User: What surface of the target does this nanobody cover? The target is a DUF1844 domain-containing protein.

Target sequence: MTDETSNGPANGFDDTQLDDTQLDDTQLDDTQLDEARAELDAARRRLAEVPVEVMVTNHVMGLYELAAIHLGAMPPDLRQAALAIDAVGCLVEGLGERLGPDAATLGEALQSIRLAFVQIKAAHAG

Starting nanobody: QVQLVESGGGLVQAGDSLRLSCAASGRTSDLLAMAWFRQAPGKEREFVAAIRLTFGITYYADSVRGRFTISKDNAKNTVNLRMNSLKSEDTAIYYCAASRGGFQFVLGEDGSYDYWGQGTQVTVSS

Predicted starting complex, target first:
Amino acid sequence: MTDETSNGPANGFDDTQLDDTQLDDTQLDDTQLDEARAELDAARRRLAEVPVEVMVTNHVMGLYELAAIHLGAMPPDLRQAALAIDAVGCLVEGLGERLGPDAATLGEALQSIRLAFVQIKAAHAG
Amino acid sequence: QVQLVESGGGLVQAGDSLRLSCAASGRTSDLLAMAWFRQAPGKEREFVAAIRLTFGITYYADSVRGRFTISKDNAKNTVNLRMNSLKSEDTAIYYCAASRGGFQFVLGEDGSYDYWGQGTQVTVSS
């Protein structure tokens, strides 16, 4: 199944009452395992219902926002910002119109953050 | 650290329009997205619309696409939901939500949102 390092109900104490302490930590409940699998499957189905271009543009925006965080740090974290900006560039320039209706907006954002990076780098090198 | 206050709910007739507003206060400068969710009686809370604040990019549930418009007003630090062509099915409590983002941010998942308003009732009578 998934990650065994889970913190199952090992010999922890019952949350409501402390009476029979013979909790069997090695006893796996098939119902609990089935419920966990169903929950995982439901989460995967929800993600699969989102159009891939929506998810991809969401990640591009997240990388942009991450870059902006590092550029705005005091002092600026130029190494980490550069990596995030380059990742946005790879996706925006590599995918182009495949990003869908937001492609132009993301392209403009990329240009702006690249300019900001150059300006901040020049100021920081001084 | 962020408080969200919804306004604009009320009783309207089918076919009418209504505008909801969500005012954000507190430490709002690093909010990345805001959204509207709704919960009808006896149903699960469901996604309605979201806006990625930095980019102005918007998303809509299929049930409201073309009828509802989410927008932001940076001067007033508010997000609005204009609801046109209202139907009895739109009757619900509407909640404003906000997120500081994260790499695993998923627009339509209520677990992705860190802050929630108290909700405002919208009732559409036929």
């Amino acid at each position: 199944m998934t990650d065994e390092t889970s913190n199952g109900p090992a010999n922890g104490f019952d949350d409501t009452q402390l009476d029979d302490t013979q909790l069997d930590d090695t006893q796996l409940d098939d119902t609990q395992l089935d419920e966990a699998r169903a929950e995982l499957d439901a989460a995967r189905r929800r993600l699969a219902e989102v159009p891939v271009e929506v998810m991809v543009t969401n990640h591009v925006m997240g990388l942009y926002e991450l870059a902006a965080i590092h550029l705005g740090a005091m002092p600026p974290d130029l190494r980490q910002a550069a990596l995030a900006i380059d990742a946005v560039g790879c996706l925006v320039e590599g995918l182009g119109e495949r990003l869908g209706p937001d492609a132009a907006t993301l392209g403009e954002a990329l240009q702006s953050i690249r300019l900001a990076f150059v300006q901040i780098k020049a100021a920081h090198a001084g | 650290q962020v408080q969200l206050v919804e306004s604009g709910g009320g009783l309207v007739q089918a076919g009418d329009s209504l505008r909801l507003s969500c005012a954000a206060s507190g430490r709002t400068s690093d909010l990345l997205a805001m959204a509207w969710f709704r919960q009808a009686p006896g149903k699960e809370r469901e996604f309605v619309a979201a806006i990625r604040l930095t980019f102005g990019i918007t998303y809509y549930a299929d049930s409201v696409r073309g009828r509802f418009t989410i927008s932001k007003d940076n001067a007033k630090n508010t997000v609005n939901l204009r609801m046109n062509s209202l139907k009895s099915e739109d009757t619900a409590i509407y909640y404003c939500a906000a997120s500081r983002g994260g790499f695993q941010f998923v627009l339509g998942e209520d677990g992705s949102y860190d802050y929630w308003g108290q909700g405002t009732q919208v009732t559409v009578s036929s």

Model: It covers a mostly helical surface where nonpolar side chains lie among polar and charged ones. All structures and binding effects described here are computed predictions rather than measurements. Numbering runs sequentially along each chain, without an antibody scheme. Each step mutates the parent, meaning the best design so far.

User: What does T54->S do in the binder's CDR2?

Model: It is computed to be about neutral, so the parent stays. Threonine rests against target Y64, whereas serine, a methyl group smaller, only grazes target E65. That packing on the tyrosine seems to contribute little.

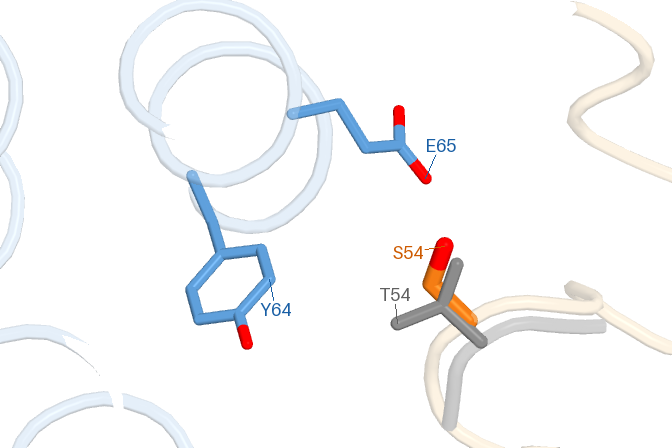
Binder T54->S near target Y64 and E65, with the old side chain gray, the new one orange and target residues blue. The close-ups each come from a single predicted structure, whose polar contacts are dashed; the text counts only contacts that most of the models share.

User: And R52->K, in the same loop?

Model: This mutation is computed to be strongly unfavorable and is dropped. Arginine hydrogen-bonds to target N58, lies against M61 and forms a salt bridge with E65. With lysine, the binder cannot be placed reliably. Positive charge alone appears insufficient, perhaps because arginine's broad guanidinium group can reach several partners together.

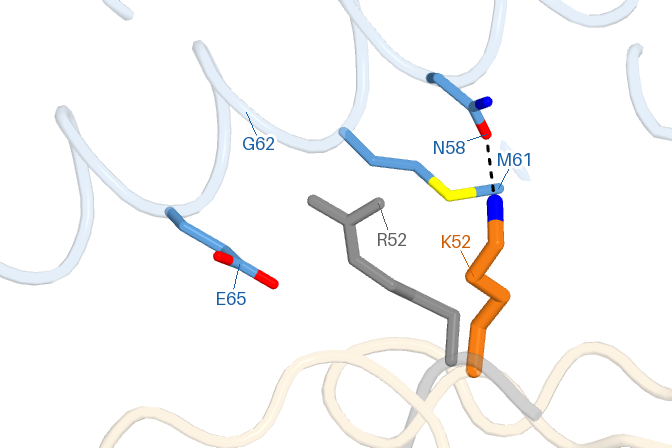
Binder R52->K with target N58, M61, G62 and E65.

User: How does F55->M in CDR2 fare?

Model: It is computed to be highly unfavorable, and phenylalanine stays. The ring nestles among target M61, Y64, E65, L106 and A109, while the methionine variant has no dependable binding position. A flexible chain, though hydrophobic, probably fills this patch less well than a flat ring.

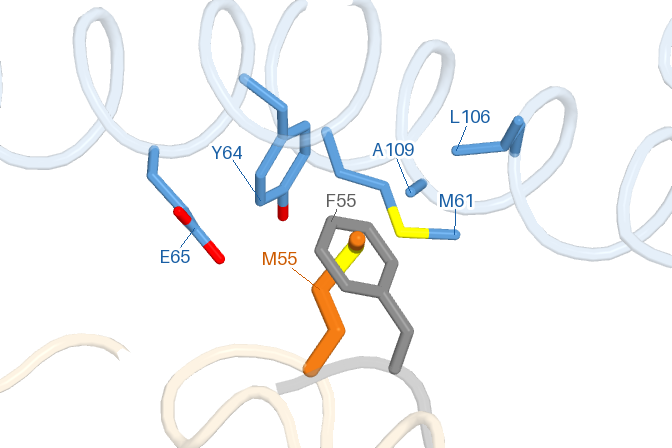
Binder F55->M among target M61, Y64, E65, L106 and A109.

User: What about L32->Y in CDR1?

Model: Tyrosine is computed to be unfavorable by a wide margin, leaving the parent unchanged. Leucine touches target E65, but the mutant complex is too uncertain to assign contacts. The large ring may be more than this spot can accommodate.

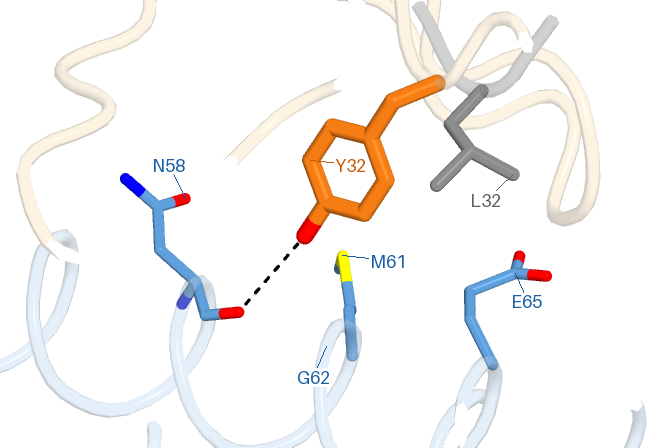
Binder L32->Y beside target N58, M61, G62 and E65.

User: What happens with F55->Y in CDR2?

Model: The step is computed to be strongly unfavorable and is not kept. Tyrosine preserves the ring that sits between target M61, Y64 and their neighbors, yet no trustworthy arrangement emerges. Its added hydroxyl plausibly suits this largely nonpolar patch poorly.

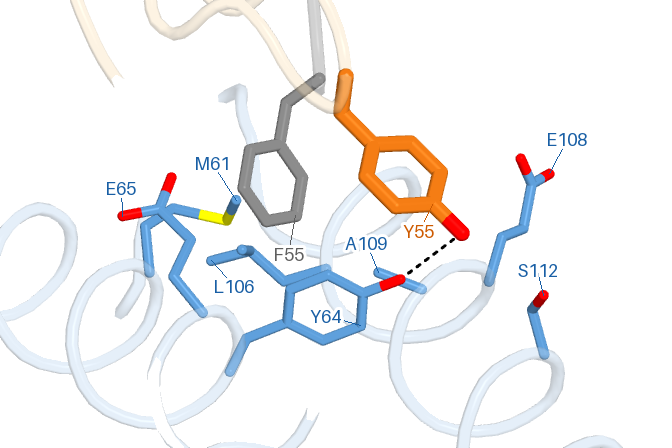
Binder F55->Y with nearby target residues including M61, Y64, A109 and S112.

User: And F105->I in CDR3?

Model: This is computed to be favorable, and the mutant becomes the parent. The backbone of binder F105 hydrogen-bonds to target N58, whereas isoleucine makes no consistent target contact. The binder shifts, however: its F103 now makes a backbone hydrogen bond to target N58 and leans on target H59, and its V106 settles against target N58. The benefit seems indirect, with the smaller, branched residue letting its neighbors sit better.

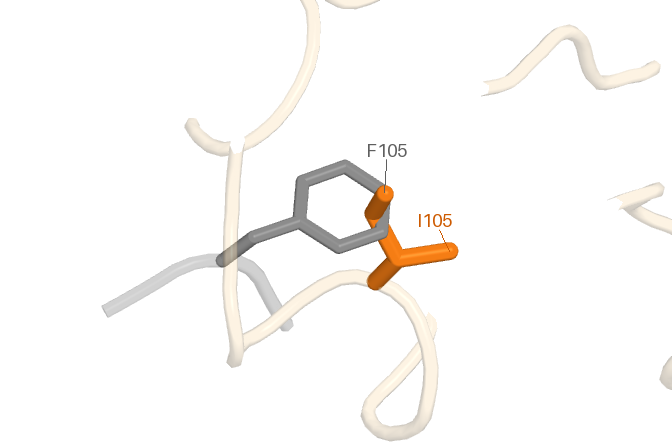
Binder F105->I, with the old binder overlaid on the new pose and no target residue near enough to draw.

User: On that parent, what does R52->P do in CDR2?

Model: Proline is computed to be very unfavorable and is discarded. No reliable complex is predicted. Proline cannot reproduce arginine's bonds to target N58 and E65, and it may also distort the backbone.

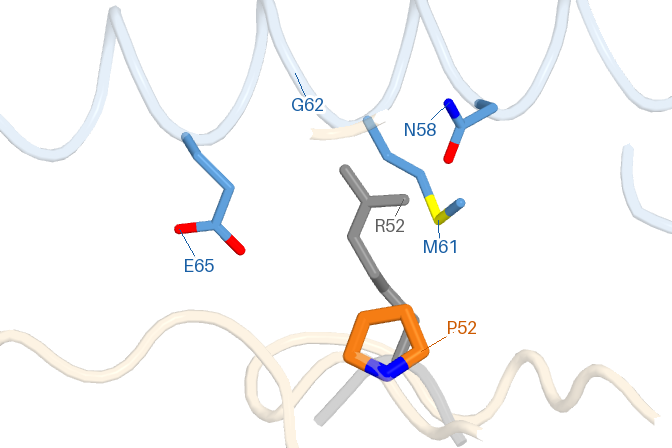
Binder R52->P near target N58, M61, G62 and E65.

User: How about F55->L in CDR2?

Model: Phenylalanine stays, as leucine is computed to be strongly unfavorable. Leucine still reaches target Y64 and A109 but loses M61, E65 and L106. Binder T54 also trades its packing against target Y64 for a hydrogen bond to target E65. The smaller side chain apparently leaves too much of the patch uncovered.

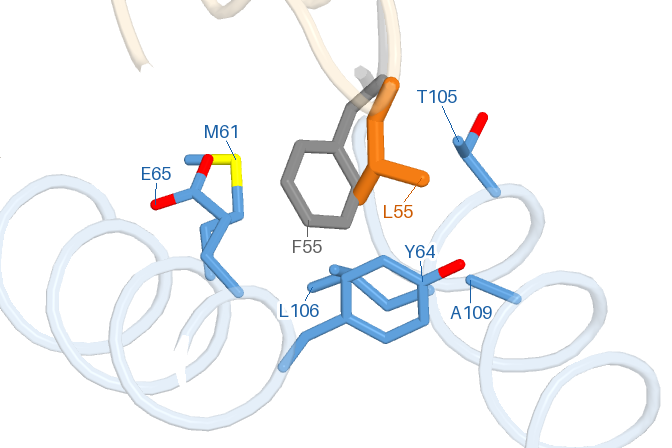
Binder F55->L among target M61, Y64, E65, T105, L106 and A109.

User: What comes of R52->F in that loop?

Model: It is computed to be highly unfavorable, so arginine remains. The mutant's placement on the target is unresolved. A phenyl ring offers bulk, but it can neither hydrogen-bond to target N58 as arginine does nor pair with the charge of target E65, which likely explains the loss.

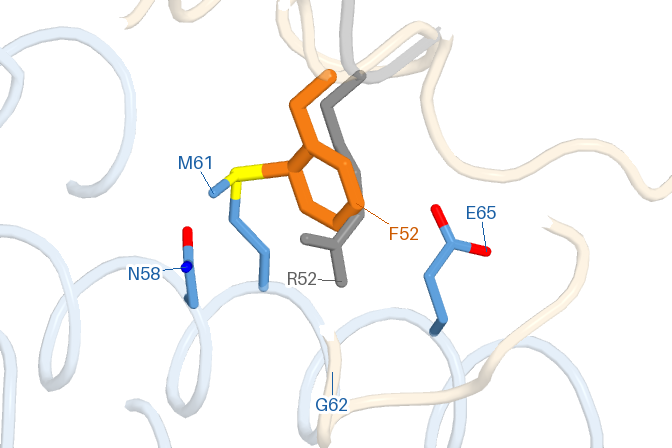
Binder R52->F alongside target N58, M61, G62 and E65.

User: And T54->E, also in CDR2?

Model: Glutamate is computed to be unfavorable and is not adopted. Like threonine, it lies against target Y64, but the binder moves. Binder F55 gains target T105 while losing E65 and L106, and binder F103 leaves target H59. Repulsion from nearby target E65 could drive this rearrangement.

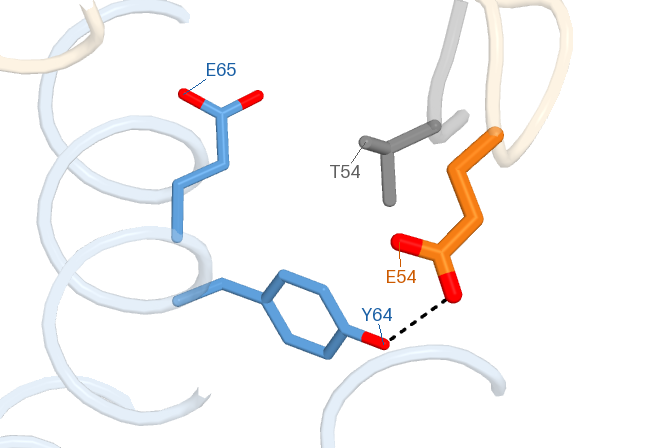
Binder T54->E beside target Y64 and E65.

User: What is the effect of E109->Q in CDR3?

Model: The change is computed to be roughly neutral, and the parent is retained. Glutamate forms a salt bridge with target R46, which uncharged glutamine merely brushes. The bridge seems to add little, possibly because water competes for both charges.

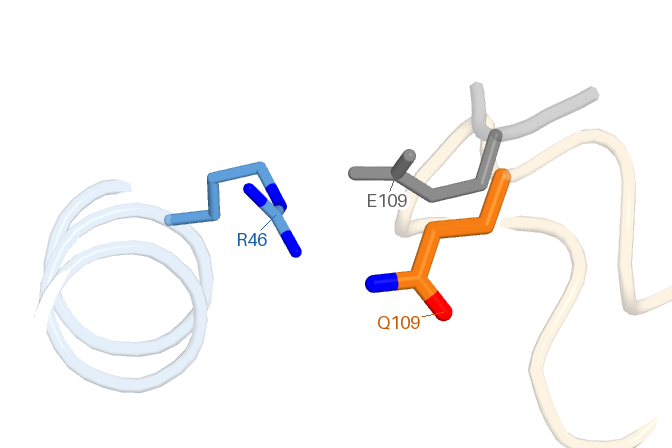
Binder E109->Q next to target R46.

User: How does V106->E in CDR3 turn out?

Model: It is computed to be unfavorable, so valine stays. Valine fits against target V54, M55 and N58. Glutamate keeps the V54 and M55 contacts and hydrogen-bonds to N58, but binder F103 loses its backbone bond to that asparagine. Exchanging hydrogen bonds probably does not repay the cost of placing a charge against nonpolar side chains.

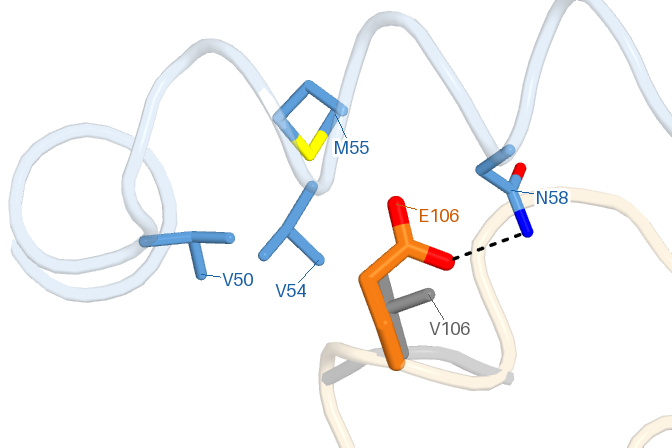
Binder V106->E with target V50, V54, M55 and N58.

User: What does F55->Y do in CDR2 now that the parent carries I105?

Model: Here too it is computed to be strongly unfavorable and is set aside. Tyrosine keeps target Y64 and A109, adds T105 and hydrogen-bonds to S112, but gives up phenylalanine's contacts with target M61, E65 and L106. Accommodating the hydroxyl may pull the ring out of its seat.

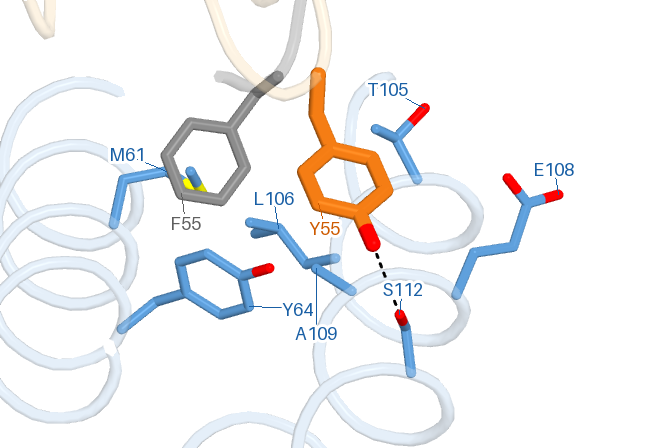
Binder F55->Y among target residues including Y64, T105, A109 and S112.

User: And Y59->K, at the end of CDR2?

Model: This step is computed to be very unfavorable and is rejected. In the parent, tyrosine only skims target V54 and M61, and lysine holds no lasting contact. Elsewhere, binder F103 loses its packing with target H59, as does binder V106 with target N58. Hydrogen bonds appear from binder T54 to target E65 and from the binder's I105 backbone to target N58. Tyrosine's light contacts do not explain so large an effect, though it may help support the loops.

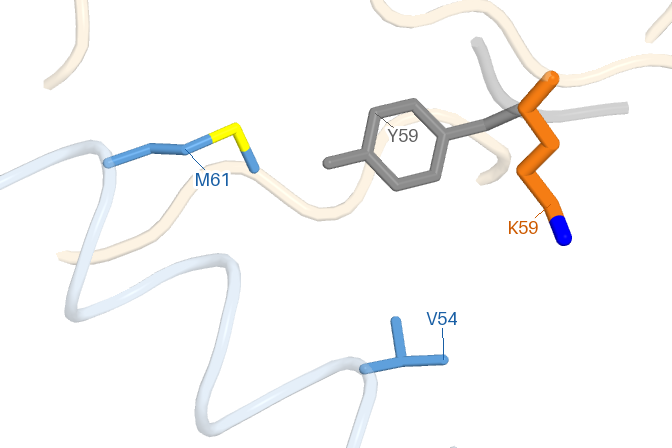
Binder Y59->K near target V54 and M61.

User: What about L32->S in CDR1?

Model: Serine is computed to be favorable and is carried forward. Where leucine simply rests against target E65, serine hydrogen-bonds to it. A small hydroxyl-bearing side chain likely suits the carboxylate better than a hydrocarbon does. Tyrosine also has a hydroxyl, so its result on the earlier parent suggests that size matters too.

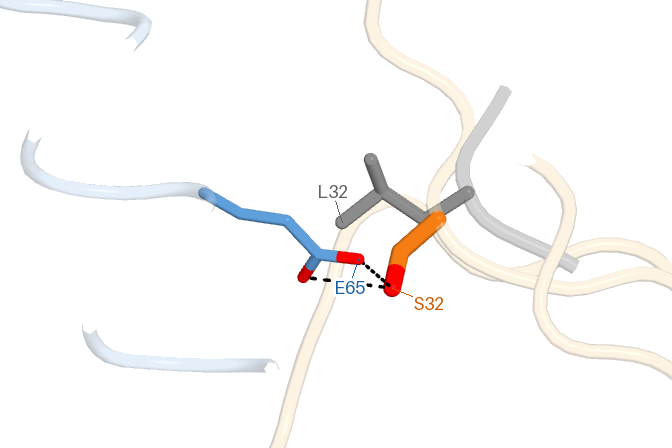
Binder L32->S beside target E65.

User: Which design is best overall?

Model: The one carrying L32->S + F105->I. It is computed to be far more favorable than the start, with moderate confidence in its predicted interface.

Final nanobody: QVQLVESGGGLVQAGDSLRLSCAASGRTSDLSAMAWFRQAPGKEREFVAAIRLTFGITYYADSVRGRFTISKDNAKNTVNLRMNSLKSEDTAIYYCAASRGGFQIVLGEDGSYDYWGQGTQVTVSS

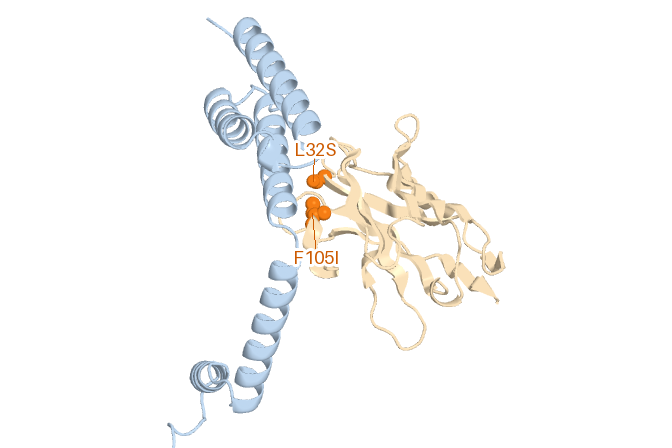
The whole final complex, with the target pale blue, the binder pale orange and the side chains that differ from the start as orange spheres.

User: What does this target want from a binder?

Model: The predictions favor a CDR2 built around arginine at binder position 52, linking target N58 and E65 across M61, and phenylalanine at 55, filling the patch around target Y64, L106 and A109. They also favor keeping binder Y59 and placing a small hydrogen-bond donor at 32, facing target E65.

In CDR3, they prefer isoleucine over phenylalanine at 105, with binder F103 and a nonpolar V106 both engaging target N58. Binder I57 touches target M61, D102 and T105, and binder L107 touches target L47, but neither is tested by mutation. Serine at binder 54 and glutamine at 109 make little predicted difference.

The predictions disfavor replacing binder R52 or F55, even with similar residues, as well as a bulky ring at 32, glutamate at 54 or 106, and lysine at 59.